Tuning a nanobody against bacterial MutS

The nanobody covers a patch of the bacterial DNA mismatch repair protein MutS made up of a helix, a short strand and glycine-rich loops. The surface mixes charged side chains, mostly basic, with alanines and a tryptophan. All structures and mutation effects described here are computed predictions, not measurements.

Target sequence: MNDRDFEPANPPEEEESLSEPIELPLEDVLDLHAFSPKEVRDLVEDYLQQAYEAGFTQVRIIHGKGKGVQRAMVHAVLAKSPYVRAVETAPVDWGGWGATVVYLKGRGEEK

Starting nanobody: QVQLQESGGGLVQAGGSLRLSCAASGSVSSIFMMGWYRQAPGKEREFVAGIDSRGTTDYADSVKGRFTISRDNDTVYLQMNSLKPEDTAVYYCAAELLTVSDDDEDNLYWGQGTQVTVSS

Modelled complex:
């Protein structure tokens, strides 16, 4: 079984983000179950950047078990993200196959 | 590219057992997760069981305790015990790749399906 490597270089600490604020507080969980695969890409990309800049090291993305399509789209976004160190299937108590645990790079590890 | 070859379906009496197999070939080093979905006539495809590269498994509630997913290298198995007529469906193997290619948005591959029919 081959592992995938997500080991880009660490960037320096950054405090200023000019993205527009989200009205809700940033959390370590993103629930996507109601969105289409095309909407999901931008939401996940924006969320990962915000979570990384806020200093989260682990987040959980809820995409559902369903037909497998949204799960696969989320994983494609995660595979391309400069902020992601590793991904795992969530423990059953945290959503199992319907959720993904994402380990983010520390500030300074951005690709 | 990944190709998936399912086998092991068939007709079985209620209470019986079947073991499905799915062999992956092609770019198998990129496979992140493998799993089984099923589609009964007139219904949407639904998740049955999955296993990731670390061996973490999950199951649909309707099959917990009766079905067991396992993996040996690039082949995944679904042991189906205590089968019920409600388990009648076409069973599809799925493989998810975790790729970094910008031009390849299709990271989900499906087998052709294998019929499981459970008679009372």
């Amino acid at each position: 079984m081959n592992d995938r490597d997500f080991e880009p270089a660490n960037p320096p600490e950054e405090e200023e983000s000019l993205s527009e604020p989200i009205e809700l507080p940033l959390e370590d969980v993103l629930d996507l179950h109601a969105f289409s695969p095309k909407e999901v890409r931008d939401l996940v990309e924006d969320y990962l950047q915000q979570a990384y800049e806020a200093g989260f090291t682990q987040v959980r993305i809820i995409h559902g078990k369903g037909k497998g399509v949204q799960r696969a789209m989320v994983h494609a976004v995660l595979a391309k993200s400069p902020y992601v160190r590793a991904v795992e299937t969530a423990p059953v108590d945290w959503g199992g196959w319907g959720a993904t645990v994402v380990y983010l790079k520390g500030r300074g590890e951005e690709k | 590219q990944v190709q998936l070859q399912e086998s092991g379906g068939g007709l079985v009496q209620a209470g019986g057992s079947l073991r499905l197999s799915c062999a992956a070939s092609g770019s198998v080093s990129s496979i992140f997760m493998m799993g089984w979905y099923r589609q009964a006539p007139g219904k949407e495809r639904e998740f049955v069981a999955g296993i990731d590269s670390r061996g973490t498994t999950d199951y649909a509630d309707s099959v917990k305790g009766r079905f067991t997913i396992s993996r040996d290298n690039d082949t995944v198995y679904l042991q189906m015990n205590s089968l019920k007529p409600e388990d009648t469906a076409v069973y599809y193997c799925a493989a998810e790749l975790l790729t970094v290619s910008d031009d390849d948005e299709d990271n989900l591959y499906w087998g052709q399906g294998t019929q499981v029919t459970v008679s009372s």

Numbering is sequential along each chain and follows no antibody scheme. Mutations are always in the binder, and each variant is built on the reference, the best design so far.

What T56S/L97I/L98E does, in the prediction, is sharply reduce binding. In the reference, CDR2's T56 rests against target T89, while in CDR3, L97 has no stable contact and L98 grazes target H75, A79 and V87. The variant cannot be placed reliably, so the cause is unclear, and the starting design remains the reference.

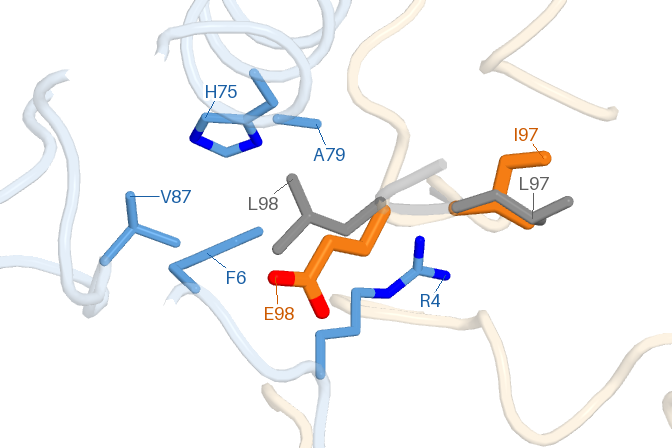
L97I/L98E is overlaid on the reference pose near target H75, A79 and V87, with old side chains gray, new ones orange and target residues blue. Each close-up shows one of several predicted models, with close polar atoms joined by dashes; some don't hold up in repeat predictions, and the text doesn't count them.

The E96Y variant is expected to bind less tightly than the reference. E96, in CDR3, forms a salt bridge with target R71 and a hydrogen bond with target H75. Tyrosine lies against target R71, A72 and W97 but makes neither polar interaction. The added packing probably cannot compensate for leaving the arginine without an acidic partner, and the mutation is dropped.

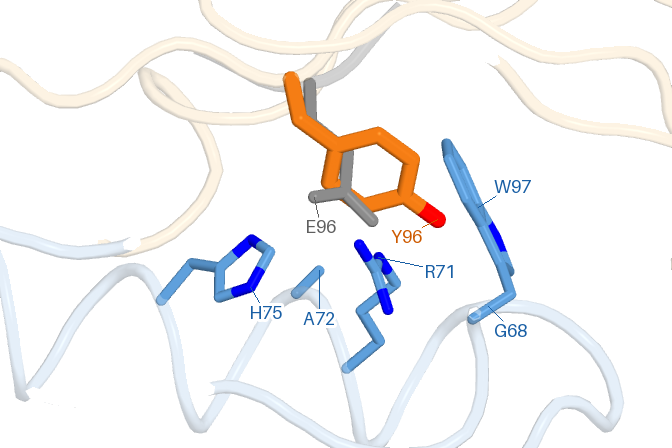
E96Y is shown with target R71, A72, H75 and W97.

Swapping in D58M/E96L/D102W is predicted to leave a much weaker binder, which is discarded. CDR2's D58 pairs with target K65 and hydrogen-bonds to the backbone of target W97, while the backbone of CDR3's D102 bonds to target K80. No dependable pose emerges, but removing the acids facing both target K65 and R71 is a plausible cause.

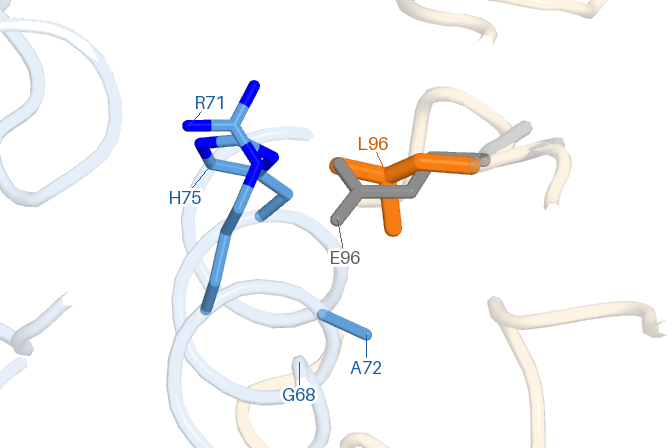
E96L is overlaid on the reference pose beside target R71, A72 and H75.

F32Y/D52Y/R54Y, compared with the reference, is predicted to reduce affinity greatly and is not kept. CDR1's F32 sits against target H75 and V87. In CDR2, D52 hydrogen-bonds to target T89 and R54 forms a salt bridge with target E88. Bulky, neutral rings may disrupt this polar match along the strand, although the variant's placement is too uncertain to tell.

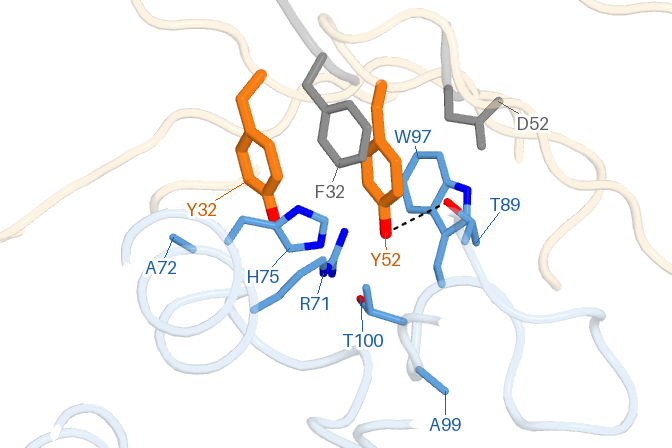
F32Y/D52Y is shown with target R71, H75, T89 and W97.

Engineered into the reference, F32D/D102H loosens modelled binding. Binder D32 holds none of the ring's contacts with target H75 and V87, and H102 only brushes target K80 where there was a backbone hydrogen bond. Binder M33 also loses its packing against target T89. Any of these losses could contribute, and the reference stands.

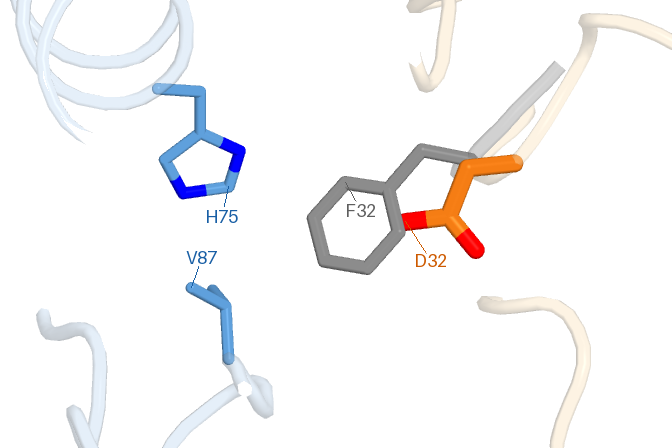
F32D is shown with target H75 and V87.

For this binder, I31W/L98E/T99E is computed to hinder binding severely, so it is set aside. Neither I31 in CDR1 nor T99 in CDR3 has a lasting contact, and the variant has no trustworthy pose. Both variants carrying L98E fare badly, which suggests, without isolating the cause, that a charge is unwelcome near the nonpolar target residues A79 and V87.

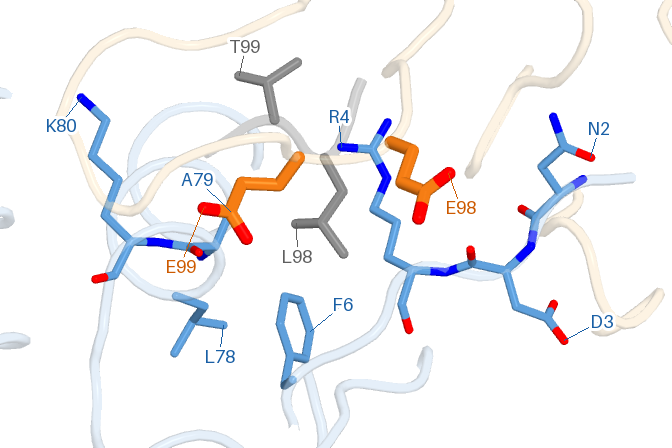
L98E/T99E is overlaid on the reference pose near target L78, A79 and K80.

The predicted effect of F32Y/D102T is, basically, to reduce binding. Binder Y32 stays against target V87 and gains a hydrogen bond to the backbone of target E88, but no longer packs against target H75. Binder T102 loses the backbone bond to target K80. A new hydrogen bond does not guarantee a net gain, and neither mutation is retained.

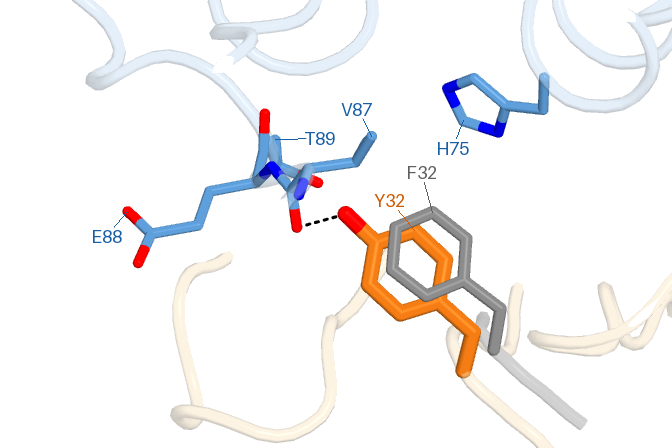
F32Y is shown with target H75, V87, E88 and T89.

The N107S variant should, by the prediction, bind less tightly than the reference. N107, in CDR3, nestles against target A72 and hydrogen-bonds to its backbone, whereas serine only skims target A72 and A76. It is probably too short to make that bond. Although binder F32 picks up contact with target E88, the asparagine stays.

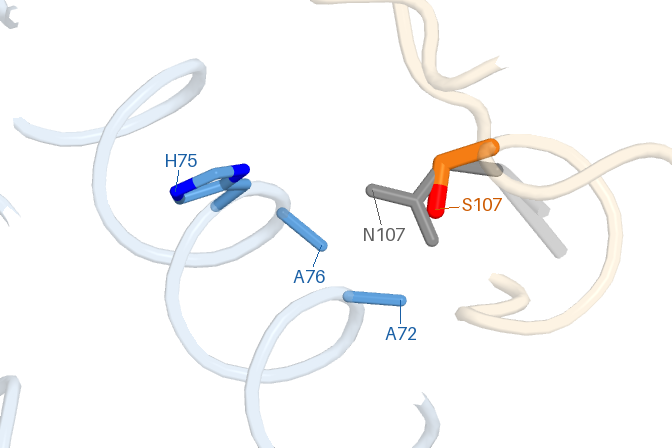
N107S is shown with target A72, H75 and A76.

Swapping in S101E is expected to leave an about equally good binder. The backbone of S101, in CDR3, hydrogen-bonds to target K80, while the glutamate finds no consistent partner. That bond seems to contribute little, and with nothing gained the reference is unchanged.

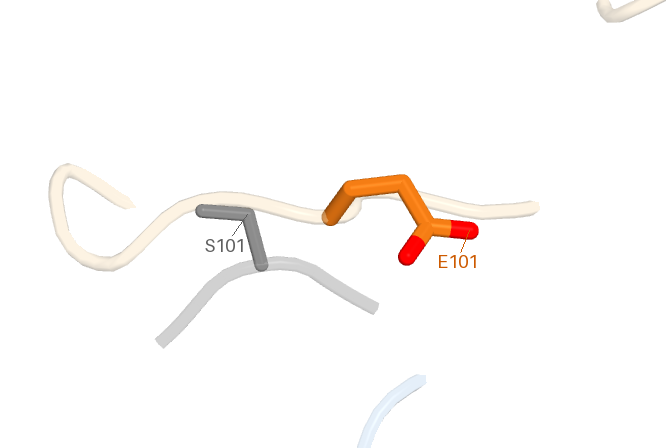
S101E is shown with no target residue close enough to draw.

G50D/Y59G, compared with the reference, is predicted to cut affinity steeply and is rejected. These CDR2 residues make only glancing contact, G50 with target W97 and Y59 with target K65. There is no reliable new pose to inspect. Aspartate may crowd a space that suits glycine, or losing the tyrosine may destabilize the binder's strand.

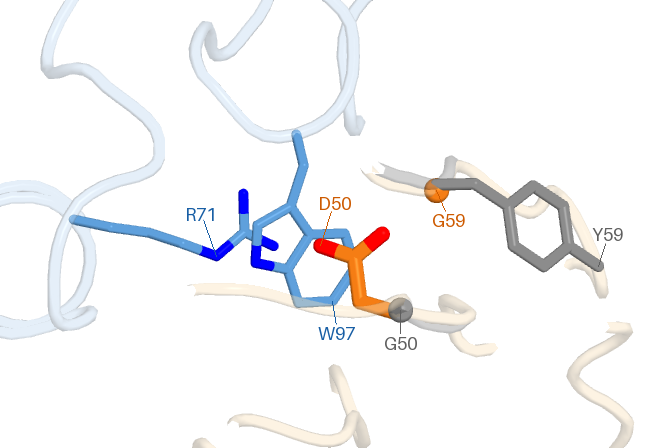
G50D/Y59G is overlaid on the reference pose with target R71 and W97.

Built into the reference, S29R/L108W weakens computed binding. Position 29, in CDR1, has no steady contact before or after. CDR3's L108 leans on target A72, and tryptophan extends that packing to target R71. Binder F32 and E96 also gain packing against target E88 and H75, respectively. These contacts do not explain the decline, and the pair is dropped.

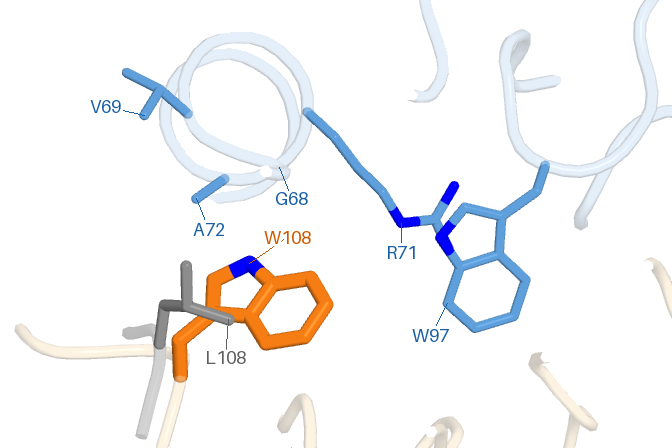
L108W is shown with target G68, R71, A72 and W97.

For this binder, F32S/D52R/N107Y is predicted to be a major hindrance and goes no further. It replaces the ring against target H75 and V87, along with the hydrogen-bonding partners of target T89 and A72. Disturbing all three CDRs may remove too much support, but without a credible pose no single mutation can be blamed.

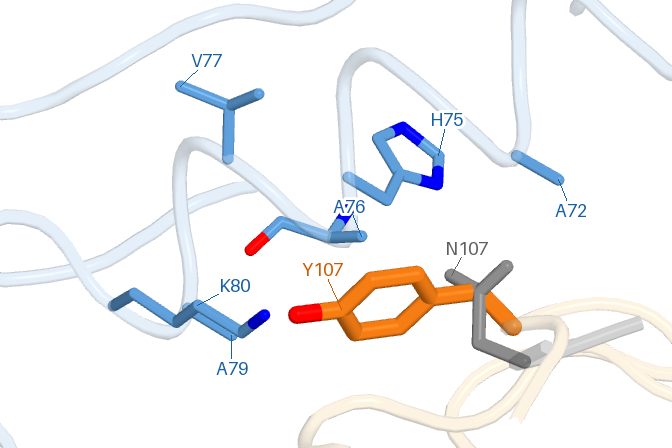
N107Y is overlaid on the reference pose near target A72, H75 and A76.

What S29H/D58T/L97M does, as modelled, is greatly reduce binding, so the starting design is still the reference. Of the replaced residues, only D58 steadily engages the target, at K65, G96 and W97. The new pose is uncertain, but threonine cannot form the salt bridge, and the similar result with D58M among other mutations points toward this aspartate mattering.

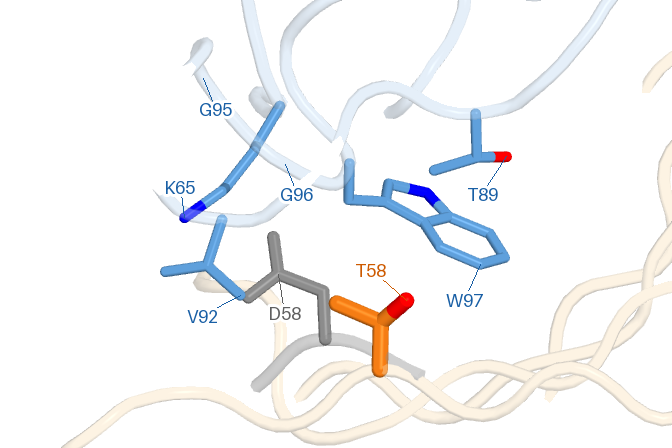
D58T is shown with target K65, G96 and W97.

The M33D variant is expected to bind more tightly than the reference. M33, in CDR1, lies among target R71, H75, T89 and W97. Aspartate keeps the tryptophan contact and forms a salt bridge with the arginine. Binder E96 retains its own bridge while its packing shifts from target R71 to H75, and binder F32 loses target V87. A charge partner apparently suits the arginine better than a nonpolar neighbor does. This variant becomes the reference.

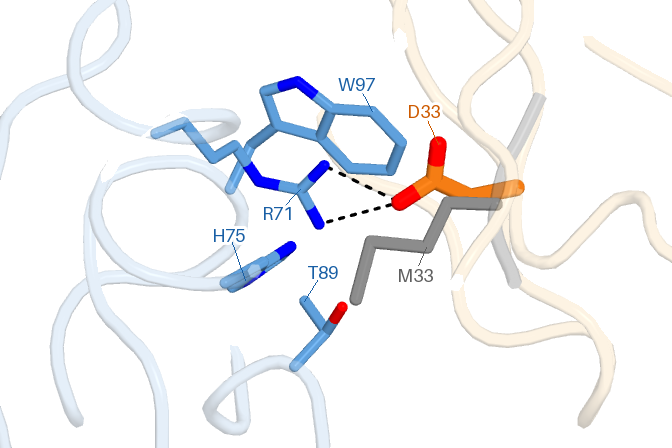
M33D is shown with target R71, H75, T89 and W97.

Swapping E96Y/L98W into this new reference is predicted to give a stronger binder. Y96 gives up the polar bonds to target R71 and H75, but packs against target R71, A72 and W97 and hydrogen-bonds to the backbone of target G68. Where L98 rested on target A79, W98 spreads across target L78, A79 and V87. Binder D52 gains packing against target T89, and binder N107 gains packing and a hydrogen bond at target A72.

E96Y was unfavorable alone in the starting design. Binder D33 may now satisfy the arginine and free position 96 for a ring, or L98W may supply the gain. The two effects are not separated, and both mutations are carried forward.

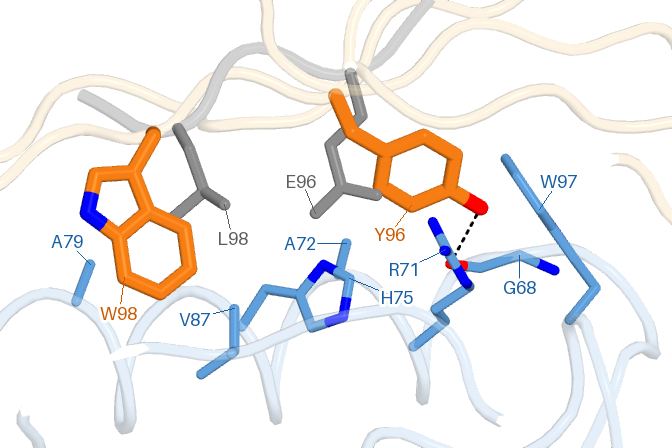
E96Y/L98W is shown with target G68, R71, A72, A79, V87 and W97.

D52E, compared with the updated reference, is predicted to reduce affinity drastically. Aspartate packs against target T89 and hydrogen-bonds to it. Glutamate, one carbon longer, loses those contacts and brings its negative charge near target E88, while binder R54 loses its packing there. Repulsion and the missing bond probably explain the cost of so conservative a change. D52 stays.

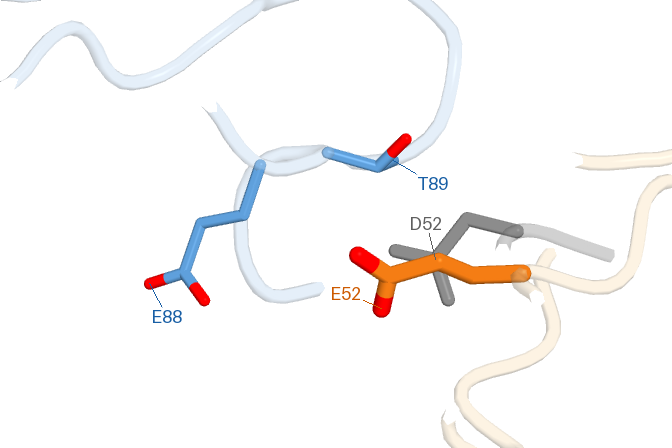
D52E is shown with target E88 and T89.

Engineered into the reference, F32N/I51E/D102P tightens predicted binding. N32 gives up the ring's contact with target H75, and CDR2's position 51 only grazes target W97 before and after. D102 has no stable contact in this reference, and proline just brushes target K80. The contacts do not account for the gain. Proline might stiffen CDR3, but no mutation can be credited individually, and all three are kept.

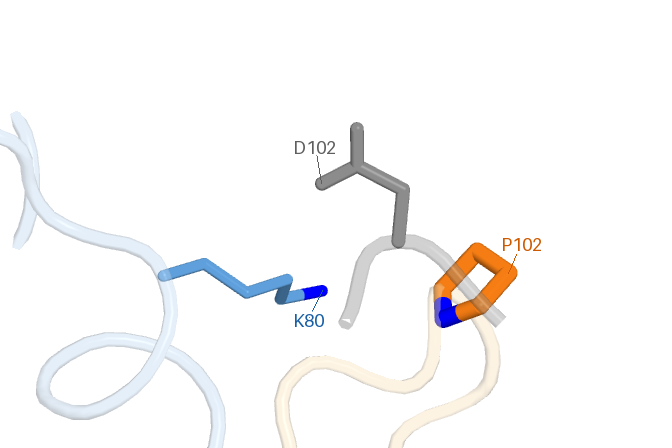
D102P is shown near target K80, with the old binder overlaid on the new pose.

The best design overall is F32N/M33D/I51E/E96Y/L98W/D102P. It has a confidently modelled interface and is predicted to bind far better than the start.

Final nanobody: QVQLQESGGGLVQAGGSLRLSCAASGSVSSINDMGWYRQAPGKEREFVAGEDSRGTTDYADSVKGRFTISRDNDTVYLQMNSLKPEDTAVYYCAAYLWTVSPDDEDNLYWGQGTQVTVSS

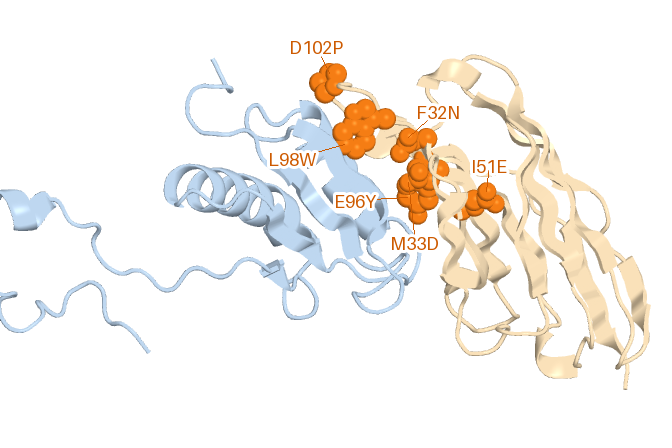
The final complex is shown with the target pale blue, the binder pale orange and side chains that differ from the start as orange spheres.

The predictions favor a binder that answers this target's charges: aspartate at 33 for target R71, aspartate at 58 for target K65, and arginine at 54 for target E88. They prefer a short aspartate at 52 to bond with target T89, and asparagine at 107 to reach the backbone of target A72. With D33 present, they favor tyrosine at 96 together with tryptophan at 98, which cover the helix and neighboring target V87 and W97. The binder's framework residues Y37, E44, R45 and F47, never varied, hold the target loop from K65 to G68.

The predictions argue against lengthening binder position 52, shortening 107 or leaving target R71 without an acid. Less certainly, since these changes came only in combinations, they disfavor removing D58 or putting glutamate at 98. Binder position 101 tolerates glutamate, and the original contacts at 32 and 102 appear dispensable in the final design.